Student: The target is small ribosomal subunit protein bS6 from Anaplasmataceae: MPLYEFTFIAQQGLTQYELEGLVKGLSSLLTKNGAELLKYEYWGLLDFAYTIDKMNKGHYCMIYIKATPSSMDEFKRKVRLNEDVLRFLCLKKDKLPKGDSLMIQANQV

The starting antibody Fv is: VH: QVQLVQSGAEVKKPGASVKVSCKAFGYTFTNYYIHWVRQAPGQGLEWVGWINPNSGNTNYAQKFQGRVTMTRDTSISTAYMELSRLRSDDTAVYYCARYGPGPTVGNAFGYWGQGTMVTVSS VL: DIQMTQSPSSVSASVGDRVTIACRASQSVKNFLNWYQQRPGKAPQLLIYAASRLHSGVPSRFSGSGSGTDFTLTINSLQPEDFATYYCQQTYSRPLTFGGGTKLEIK

Structure prediction before any mutation:
């Protein structure tokens, strides 16, 4: 099955507990459609310099997904309906990264 | 430079309401949630809730549910907190604070108003 | 609700001393723990966020450590301006909760 990097921005007002609940819900949605969540990274509560609309500020999250293209399309459709997810970008990838991403390294504690 | 400026001290009787204002300067008001935190005299800090100034959506600590109303006026970059049915134990300094999304400060209150003393006495 | 317990509630120290303040959460808050300083009659000011990261402009004599449930604020070589009340805060779960504070007094 193809591998995808799915990055998304969640509402500023969510706590980490609620954000973890959101991610668990996304994982359950994937599993029901024969897909699998492989990795999760929290990138931070971020405010990038550019904003066209009010939608660029929030919790930046990344998950890796193993899914068929049809399962991924259904997943994206359902995520668009989730009011806690403001924006997402889905990219097909060749391999699962082993270590922390550059986003984690840049925001390390 | 980011600044939050609050309205002046208030003295109220039990059962009344108070409305505290918080005017924002030096940033795009609608891009950042405003939180309210209170501090009774000689006591610690207590979170009251937040408002999303863009949408007007709010979230209140359960203790204040039904008595607090947070609003904003985006035309003057001002947030408001109204507390009704005041009791003596509502006597406190009320702060507004900006919860900071950003590369260098997130998940924290980086900017605070100067505070508004609300005294509830018979 | 996640309860935040600070110890000690007050401490007396002299200029130049090293002081350590503890904060314990009733359940894991991971690294979502902040420290604030409040001088008398002033609003709180952010010192440390994400357990250990210094906020901009905070002197390097301040440091934070810990994760999960046990956290520490350390002040090396106390200065006169450091006599204040210090609060920890968790932002892991709603409601956002603060410790009871630690008052740092001149000896």
């Amino acid at each position: 099955m193809p591998l995808y990097e799915f990055t998304f921005i969640a509402q500023q007002g969510l706590t980490q507990y609620e954000l973890e609940g959101l991610v668990k819900g996304l994982s359950s949605l994937l599993t029901k459609n024969g897909a699998e969540l492989l990795k999760y990274e929290y990138w931070g509560l971020l405010d990038f310099a550019y904003t066209i609309d009010k939608m660029n500020k929030g919790h930046y999250c990344m998950i890796y997904i193993k899914a068929t293209p049809s399962s991924m399309d259904e997943f994206k459709r359902k995520v668009r309906l989730n009011e806690d997810v403001l924006r997402f970008l889905c990219l097909k990838k060749d391999k699962l990264p082993k270590g922390d991403s550059l986003m984690i390294q840049a925001n390390q504690v | 430079q980011v600044q939050l400026v609050q309205s002046g001290a208030e003295v109220k009787k039990p059962g009344a309401s108070v409305k505290v204002s918080c005017k924002a300067f030096g940033y795009t008001f609608t891009n950042y949630y405003i939180h309210w935190v209170r501090q009774a005299p000689g006591q610690g800090l207590e979170w009251v809730g937040w408002i999303n100034p863009n949408s007007g959506n709010t979230n209140y600590a359960q203790k204040f549910q039904g008595r607090v109303t947070m609003t904003r006026d985006t035309s003057i970059s001002t947030a408001y907190m109204e507390l009704s049915r005041l009791r003596s134990d509502d006597t406190a300094v009320y702060y507004c604070a900006r919860y900071g999304p950003g590369p260098t400060v997130g998940n924290a209150f980086g900017y605070w108003g100067q505070g508004t003393m609300v005294t509830v006495s018979s | 609700d996640i309860q935040m317990t600070q110890s000690p509630s007050s401490v007396s120290a002299s200029v130049g001393d090293r002081v350590t303040i503890a904060c314990r959460a009733s359940q894991s808050v991971k690294n979502f723990l902040n420290w604030y300083q409040q001088r008398p009659g002033k609003a709180p000011q952010l010192l440390i966020y994400a357990a250990s990261r210094l906020h901009s402009g905070v002197p390097s004599r301040f440091s934070g450590s810990g994760s999960g449930t046990d956290f520490t604020l350390t002040i090396n070589s106390l200065q006169p301006e450091d006599f204040a009340t210090y609060y920890c805060q968790q932002t892991y779960s709603r409601p956002l909760t603060f410790g009871g504070g630690t008052k740092l007094e001149i000896k």

Where do they meet?

Tutor: All structures and binding effects here are computed, with no experimental test. Antibody residues carry HC or LC for heavy or light chain, all others are the target's, and numbering is sequential along each chain. The HC covers the Q11–G13 loop and strand residues L45–D47 and K57. The LC meets T15, Y42 and the helix bearing Q16, Y17, E18 and E20.

Student: HC N31 packs against K57, and its backbone hydrogen-bonds to Q12. Does HC N31Q gain or lose affinity?

Tutor: It is predicted to lose a great deal, and no reliable pose emerges. Glutamine keeps the amide, so its extra length may be the problem.

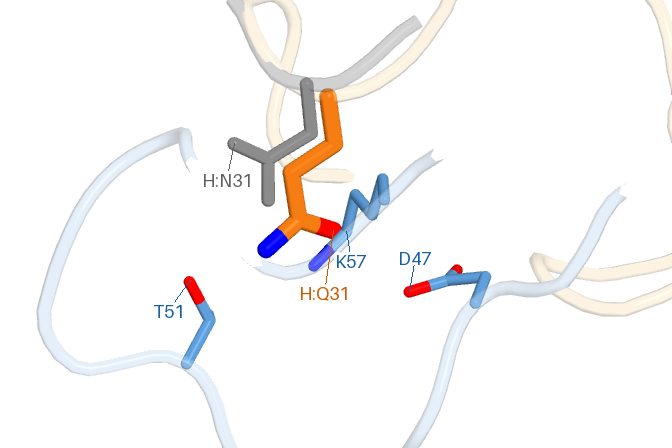
HC N31Q overlaid on the earlier pose, with the old side chain gray, the new one orange, and target D47, T51 and K57 blue. The close-ups each come from a single predicted structure, whose polar contacts are dashed; only those that persist from model to model count as bonds in the text.

Student: HC P101 rests on L45, L46 and D47, while HC P103 grazes L46. Does HC P101V+P103E improve, impair or maintain binding?

Tutor: It likely maintains predicted binding and is not kept. The valine finds no stable contact, and the glutamate only brushes L46, D47 and F48. The HC P101 packing may be dispensable, or the mutations may offset each other.

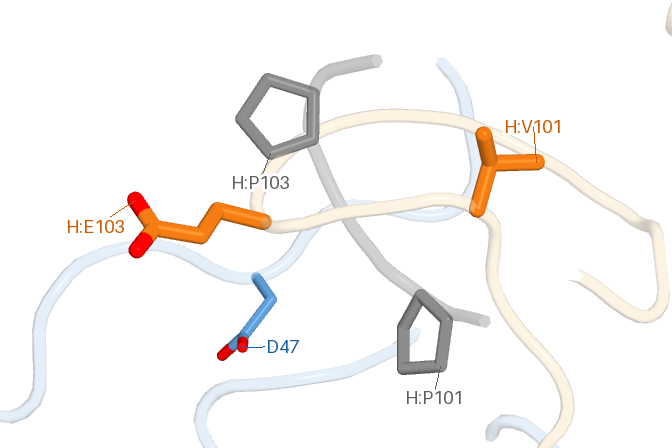
HC P101V+P103E near target D47, with the old binder overlaid on the new pose.

Student: HC Y33 hydrogen-bonds to Q11 and lies against Q12 and G13. True or false: HC Y33T would impair recognition?

Tutor: True, predicted recognition falls sharply, and the pose becomes uncertain. Threonine has a hydroxyl but probably lacks the reach and flat surface to engage this loop.

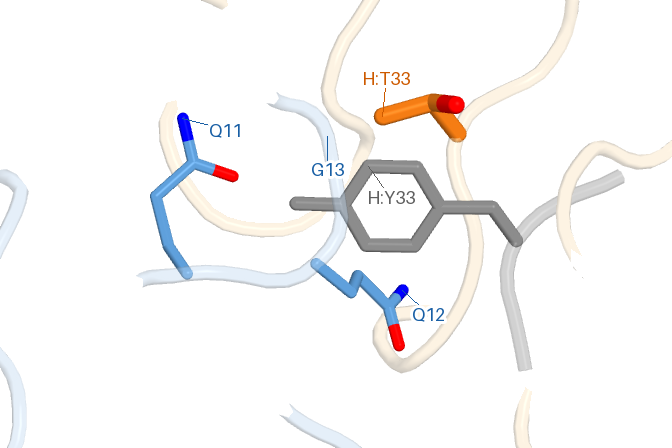
HC Y33T with target Q11, Q12 and G13.

Student: Back to HC P103 and its faint contact with L46. Is binding enhanced by HC P103K?

Tutor: Yes, predicted binding is enhanced, making this the best design so far. Lysine packs against L46, probably through its long hydrocarbon stem. Its charge may also suit nearby D47, though no salt bridge appears.

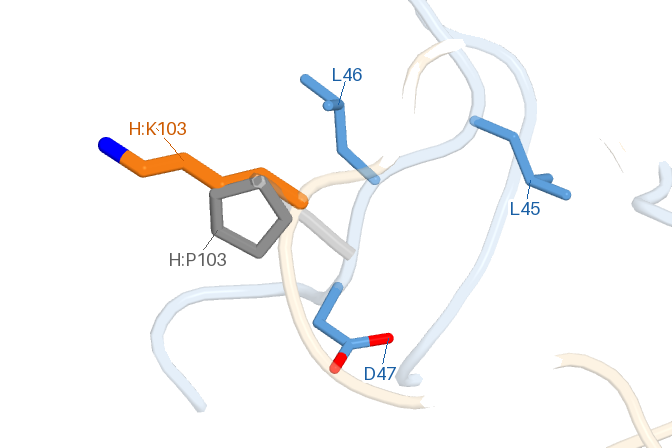
HC P103K with target L45, L46 and D47.

Student: LC S93 now just brushes T15 and Y17. Does LC S93G gain or lose affinity against that design?

Tutor: Neither; modelled affinity is conserved, and serine stays. Glycine brushes the same residues, LC R94 gains packing with T15, and HC G102 loses a backbone hydrogen bond to D47. The serine side chain seems to add little.

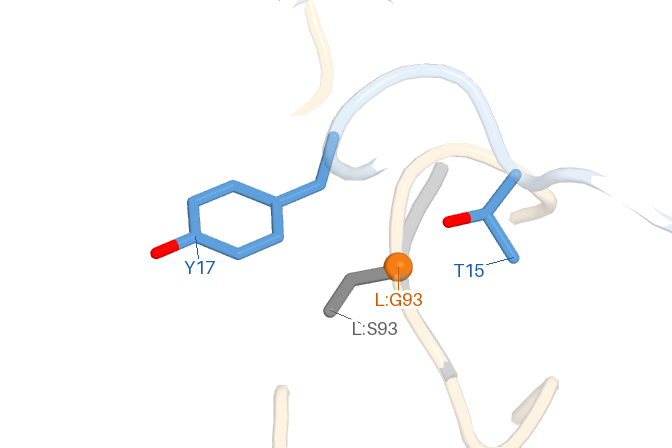
LC S93G with target T15 and Y17.

Student: HC Y99 lies against L45 and K57, and HC V105 against target N107. What is your estimate for HC Y99A+V105S?

Tutor: Predicted binding improves, and both mutations carry forward. Alanine retains the K57 contact, while serine grazes Y42. Hydrogen bonds form from HC N31 to T51 and N56 and from HC K103 to target N107, while those from HC G100 to K57 and LC R94 to G13 disappear. Smaller side chains may let the loops settle differently, but neither mutation can be credited alone.

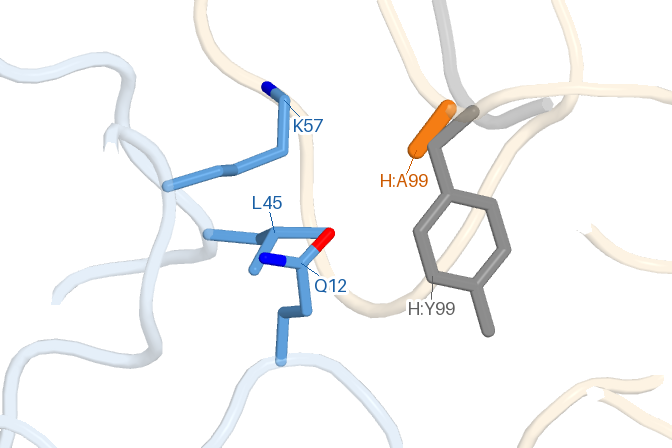
HC Y99A with target Q12, L45 and K57.

Student: LC L96 hardly reaches T15. Is it true that LC L96W would impair recognition?

Tutor: True, modelled recognition is much poorer. Yet tryptophan packs against T15, and LC R94 gains contacts with G13 and T15. HC N54 loses its packing with M55, but the contacts do not explain so large a drop.

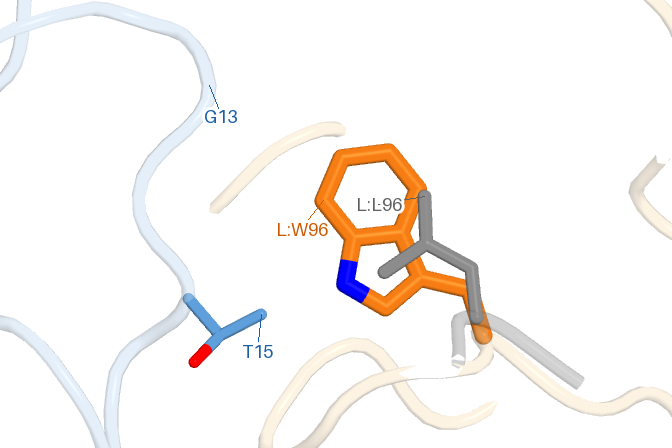
LC L96W with target G13 and T15.

Student: LC R53 packs against target N107 and hydrogen-bonds to its backbone. Does LC R53I enhance binding?

Tutor: No, predicted binding is essentially unaltered, so arginine stays. Isoleucine keeps the packing without the bond. New hydrogen bonds from HC N107 to L14 and LC R94 to G13 may offset that loss and others at T51 and M55.

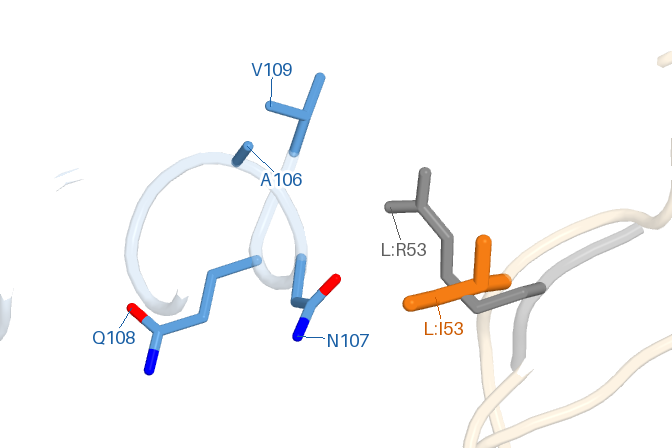
LC R53I with target A106 through V109.

Student: HC T104 shares a backbone-to-backbone hydrogen bond with L45. Does affinity rise or fall with HC T104L?

Tutor: Computed affinity falls steeply. The bond is gone, leucine merely skims target N107, and HC N31 loses bonds to T51 and N56. Threonine, branched close to the backbone, may hold the loop in shape to pair with the strand.

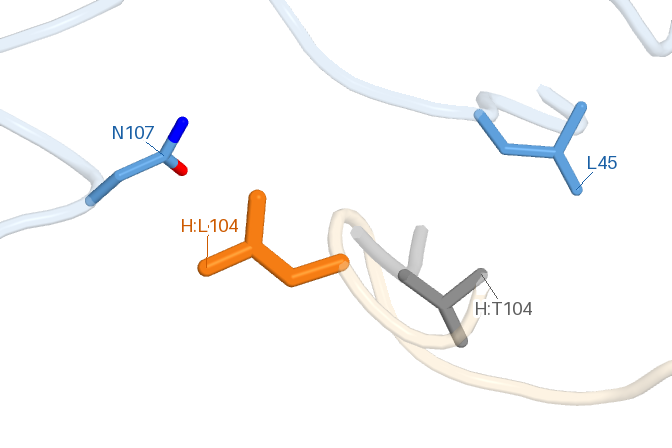
HC T104L with target L45 and N107.

Student: LC R94 forms a salt bridge with E18. Would LC R94K improve, impair or maintain binding?

Tutor: It is expected to maintain binding and is not adopted. Lysine preserves the bridge and packs against T15 and E18, suggesting that either positive side chain serves.

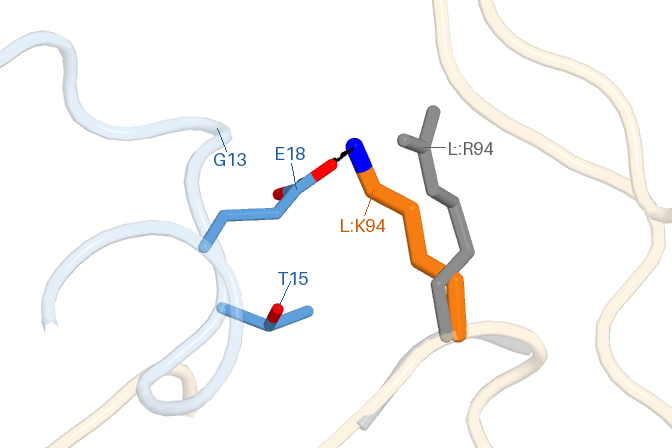
LC R94K with target G13, T15 and E18.

Student: HC W50 packs against G13 and LC R53 against target N107, each hydrogen-bonding to its partner's backbone. True or false: HC W50Q + LC R53Y would impair recognition?

Tutor: True, the predicted loss is large. Tyrosine keeps both kinds of contact, whereas glutamine keeps only the hydrogen bond. Losing the tryptophan ring is a plausible cause, although this trial cannot separate the mutations.

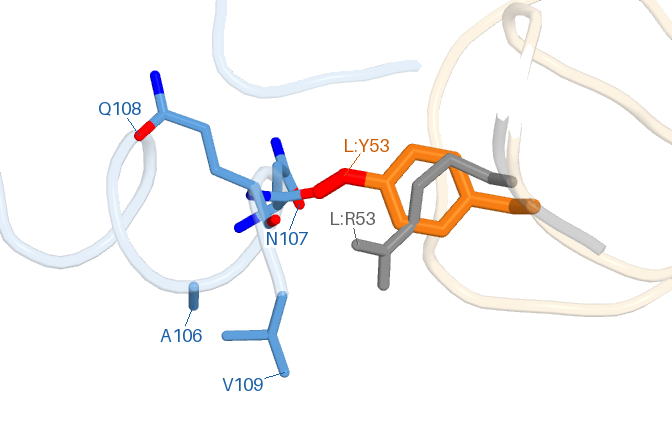
LC R53Y with target A106 through V109.

Student: Is binding enhanced by HC W50S, which replaces only that tryptophan on G13?

Tutor: No, predicted binding is greatly diminished. Serine makes no lasting contact, and HC N31 loses contacts with T51, M55 and N56. Both replacements are smaller than tryptophan, so its bulk may support the surrounding loops.

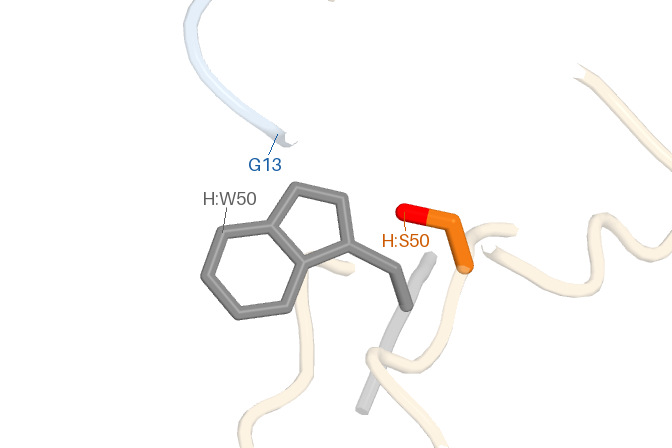
HC W50S with target G13.

Student: HC G100 lightly touches K57, and LC K30 forms a salt bridge with E20. Does HC G100P + LC K30S gain or lose affinity?

Tutor: It loses heavily in the prediction, leaving no dependable pose. Proline may distort the loop, and serine removes the charge facing E20; either or both could be responsible.

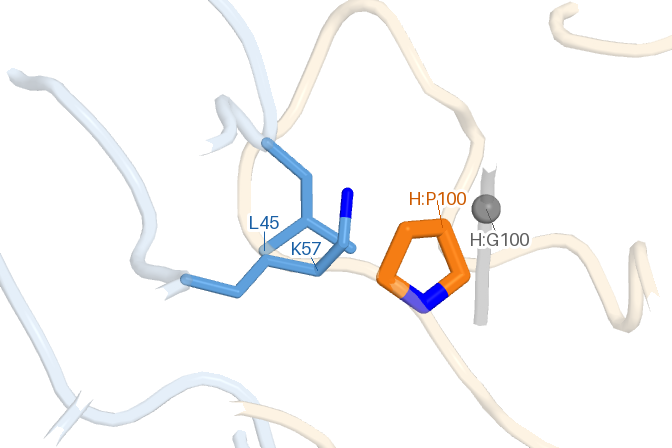
HC G100P overlaid on the earlier pose, with target L45 and K57.

Student: LC F32 sits against Q16 and Y42. How would you estimate the effect of LC F32Y?

Tutor: It is predicted to impair binding. Tyrosine keeps the packing and adds a hydrogen bond to Q16, but HC N31 loses bonds to T51 and N56, and HC N54 loses packing with K54. Accommodating the hydroxyl may shift the antibody at their expense.

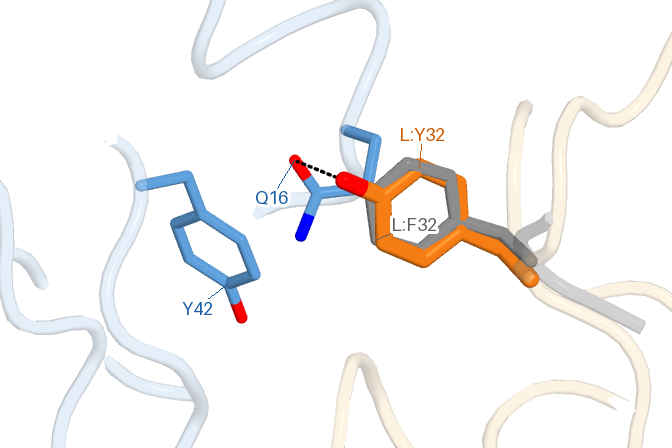
LC F32Y with target Q16 and Y42.

Student: HC N107 currently hydrogen-bonds to the Q12 backbone. Is it true that HC N107I would impair recognition?

Tutor: Not true; predicted recognition improves, and this becomes the best design so far. Isoleucine packs against G13 as HC W50 gives up that packing, and LC S93 settles against Y17. A nonpolar side chain may cover this loop better than an amide does.

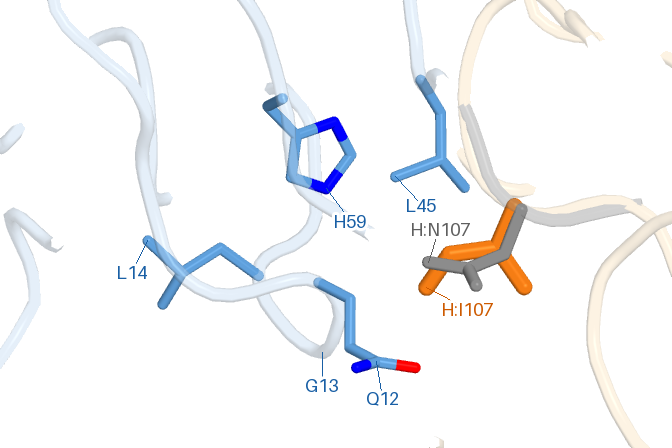
HC N107I with target Q12, G13, L14, L45 and H59.

Student: HC S105 grazes Y42, and LC R53 still packs and hydrogen-bonds with target N107. Does HC S105T + LC R53L enhance binding?

Tutor: No, modelled binding is far weaker. Without a trustworthy pose, contacts cannot explain why, and neither mutation can be singled out.

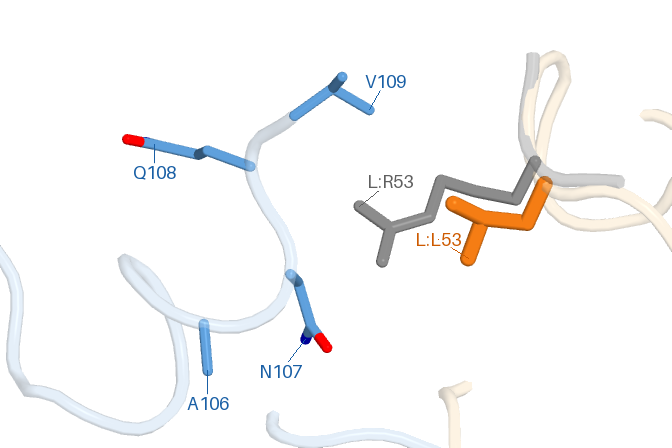
LC R53L overlaid on the earlier pose, with target A106 through V109.

Student: Which design is best overall?

Tutor: HC Y99A+P103K+V105S+N107I, predicted to bind far better than the start: VH: QVQLVQSGAEVKKPGASVKVSCKAFGYTFTNYYIHWVRQAPGQGLEWVGWINPNSGNTNYAQKFQGRVTMTRDTSISTAYMELSRLRSDDTAVYYCARAGPGKTSGIAFGYWGQGTMVTVSS VL: DIQMTQSPSSVSASVGDRVTIACRASQSVKNFLNWYQQRPGKAPQLLIYAASRLHSGVPSRFSGSGSGTDFTLTINSLQPEDFATYYCQQTYSRPLTFGGGTKLEIK

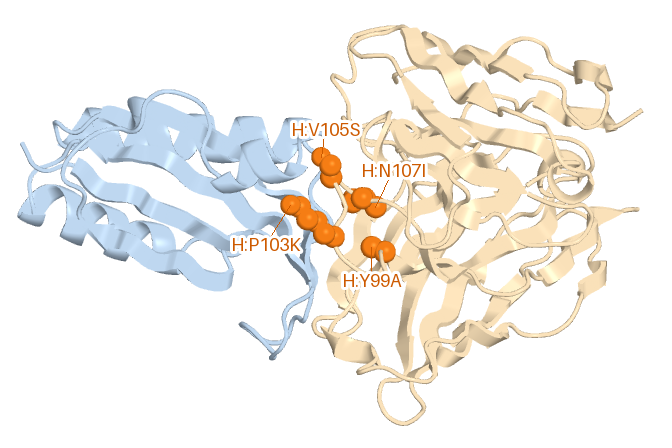
The final complex, with the target pale blue, the binder pale orange and the mutated side chains as orange spheres.

Student: What does this target want from a binder?

Tutor: The predictions favor aromatic HC Y33 and nonpolar HC I107 over the Q11–G13 loop, with the short amide of HC N31 beside T51 and N56. Along the strands, they favor backbone hydrogen bonds from HC G102, HC T104 and HC G106, the long HC K103 against L46, and small HC A99 and HC S105 as a pair. At the helix, the modelled interface rests on aromatic LC F32 and LC Y92, with positive LC K30 and LC R94 facing E20 and E18; lysine also serves at LC 94.

They disfavor shrinking HC Y33 or HC W50, lengthening HC N31, and placing leucine at HC 104, tryptophan at LC 96 or tyrosine at LC 32. Judge any added contact alongside what the rest of the interface loses.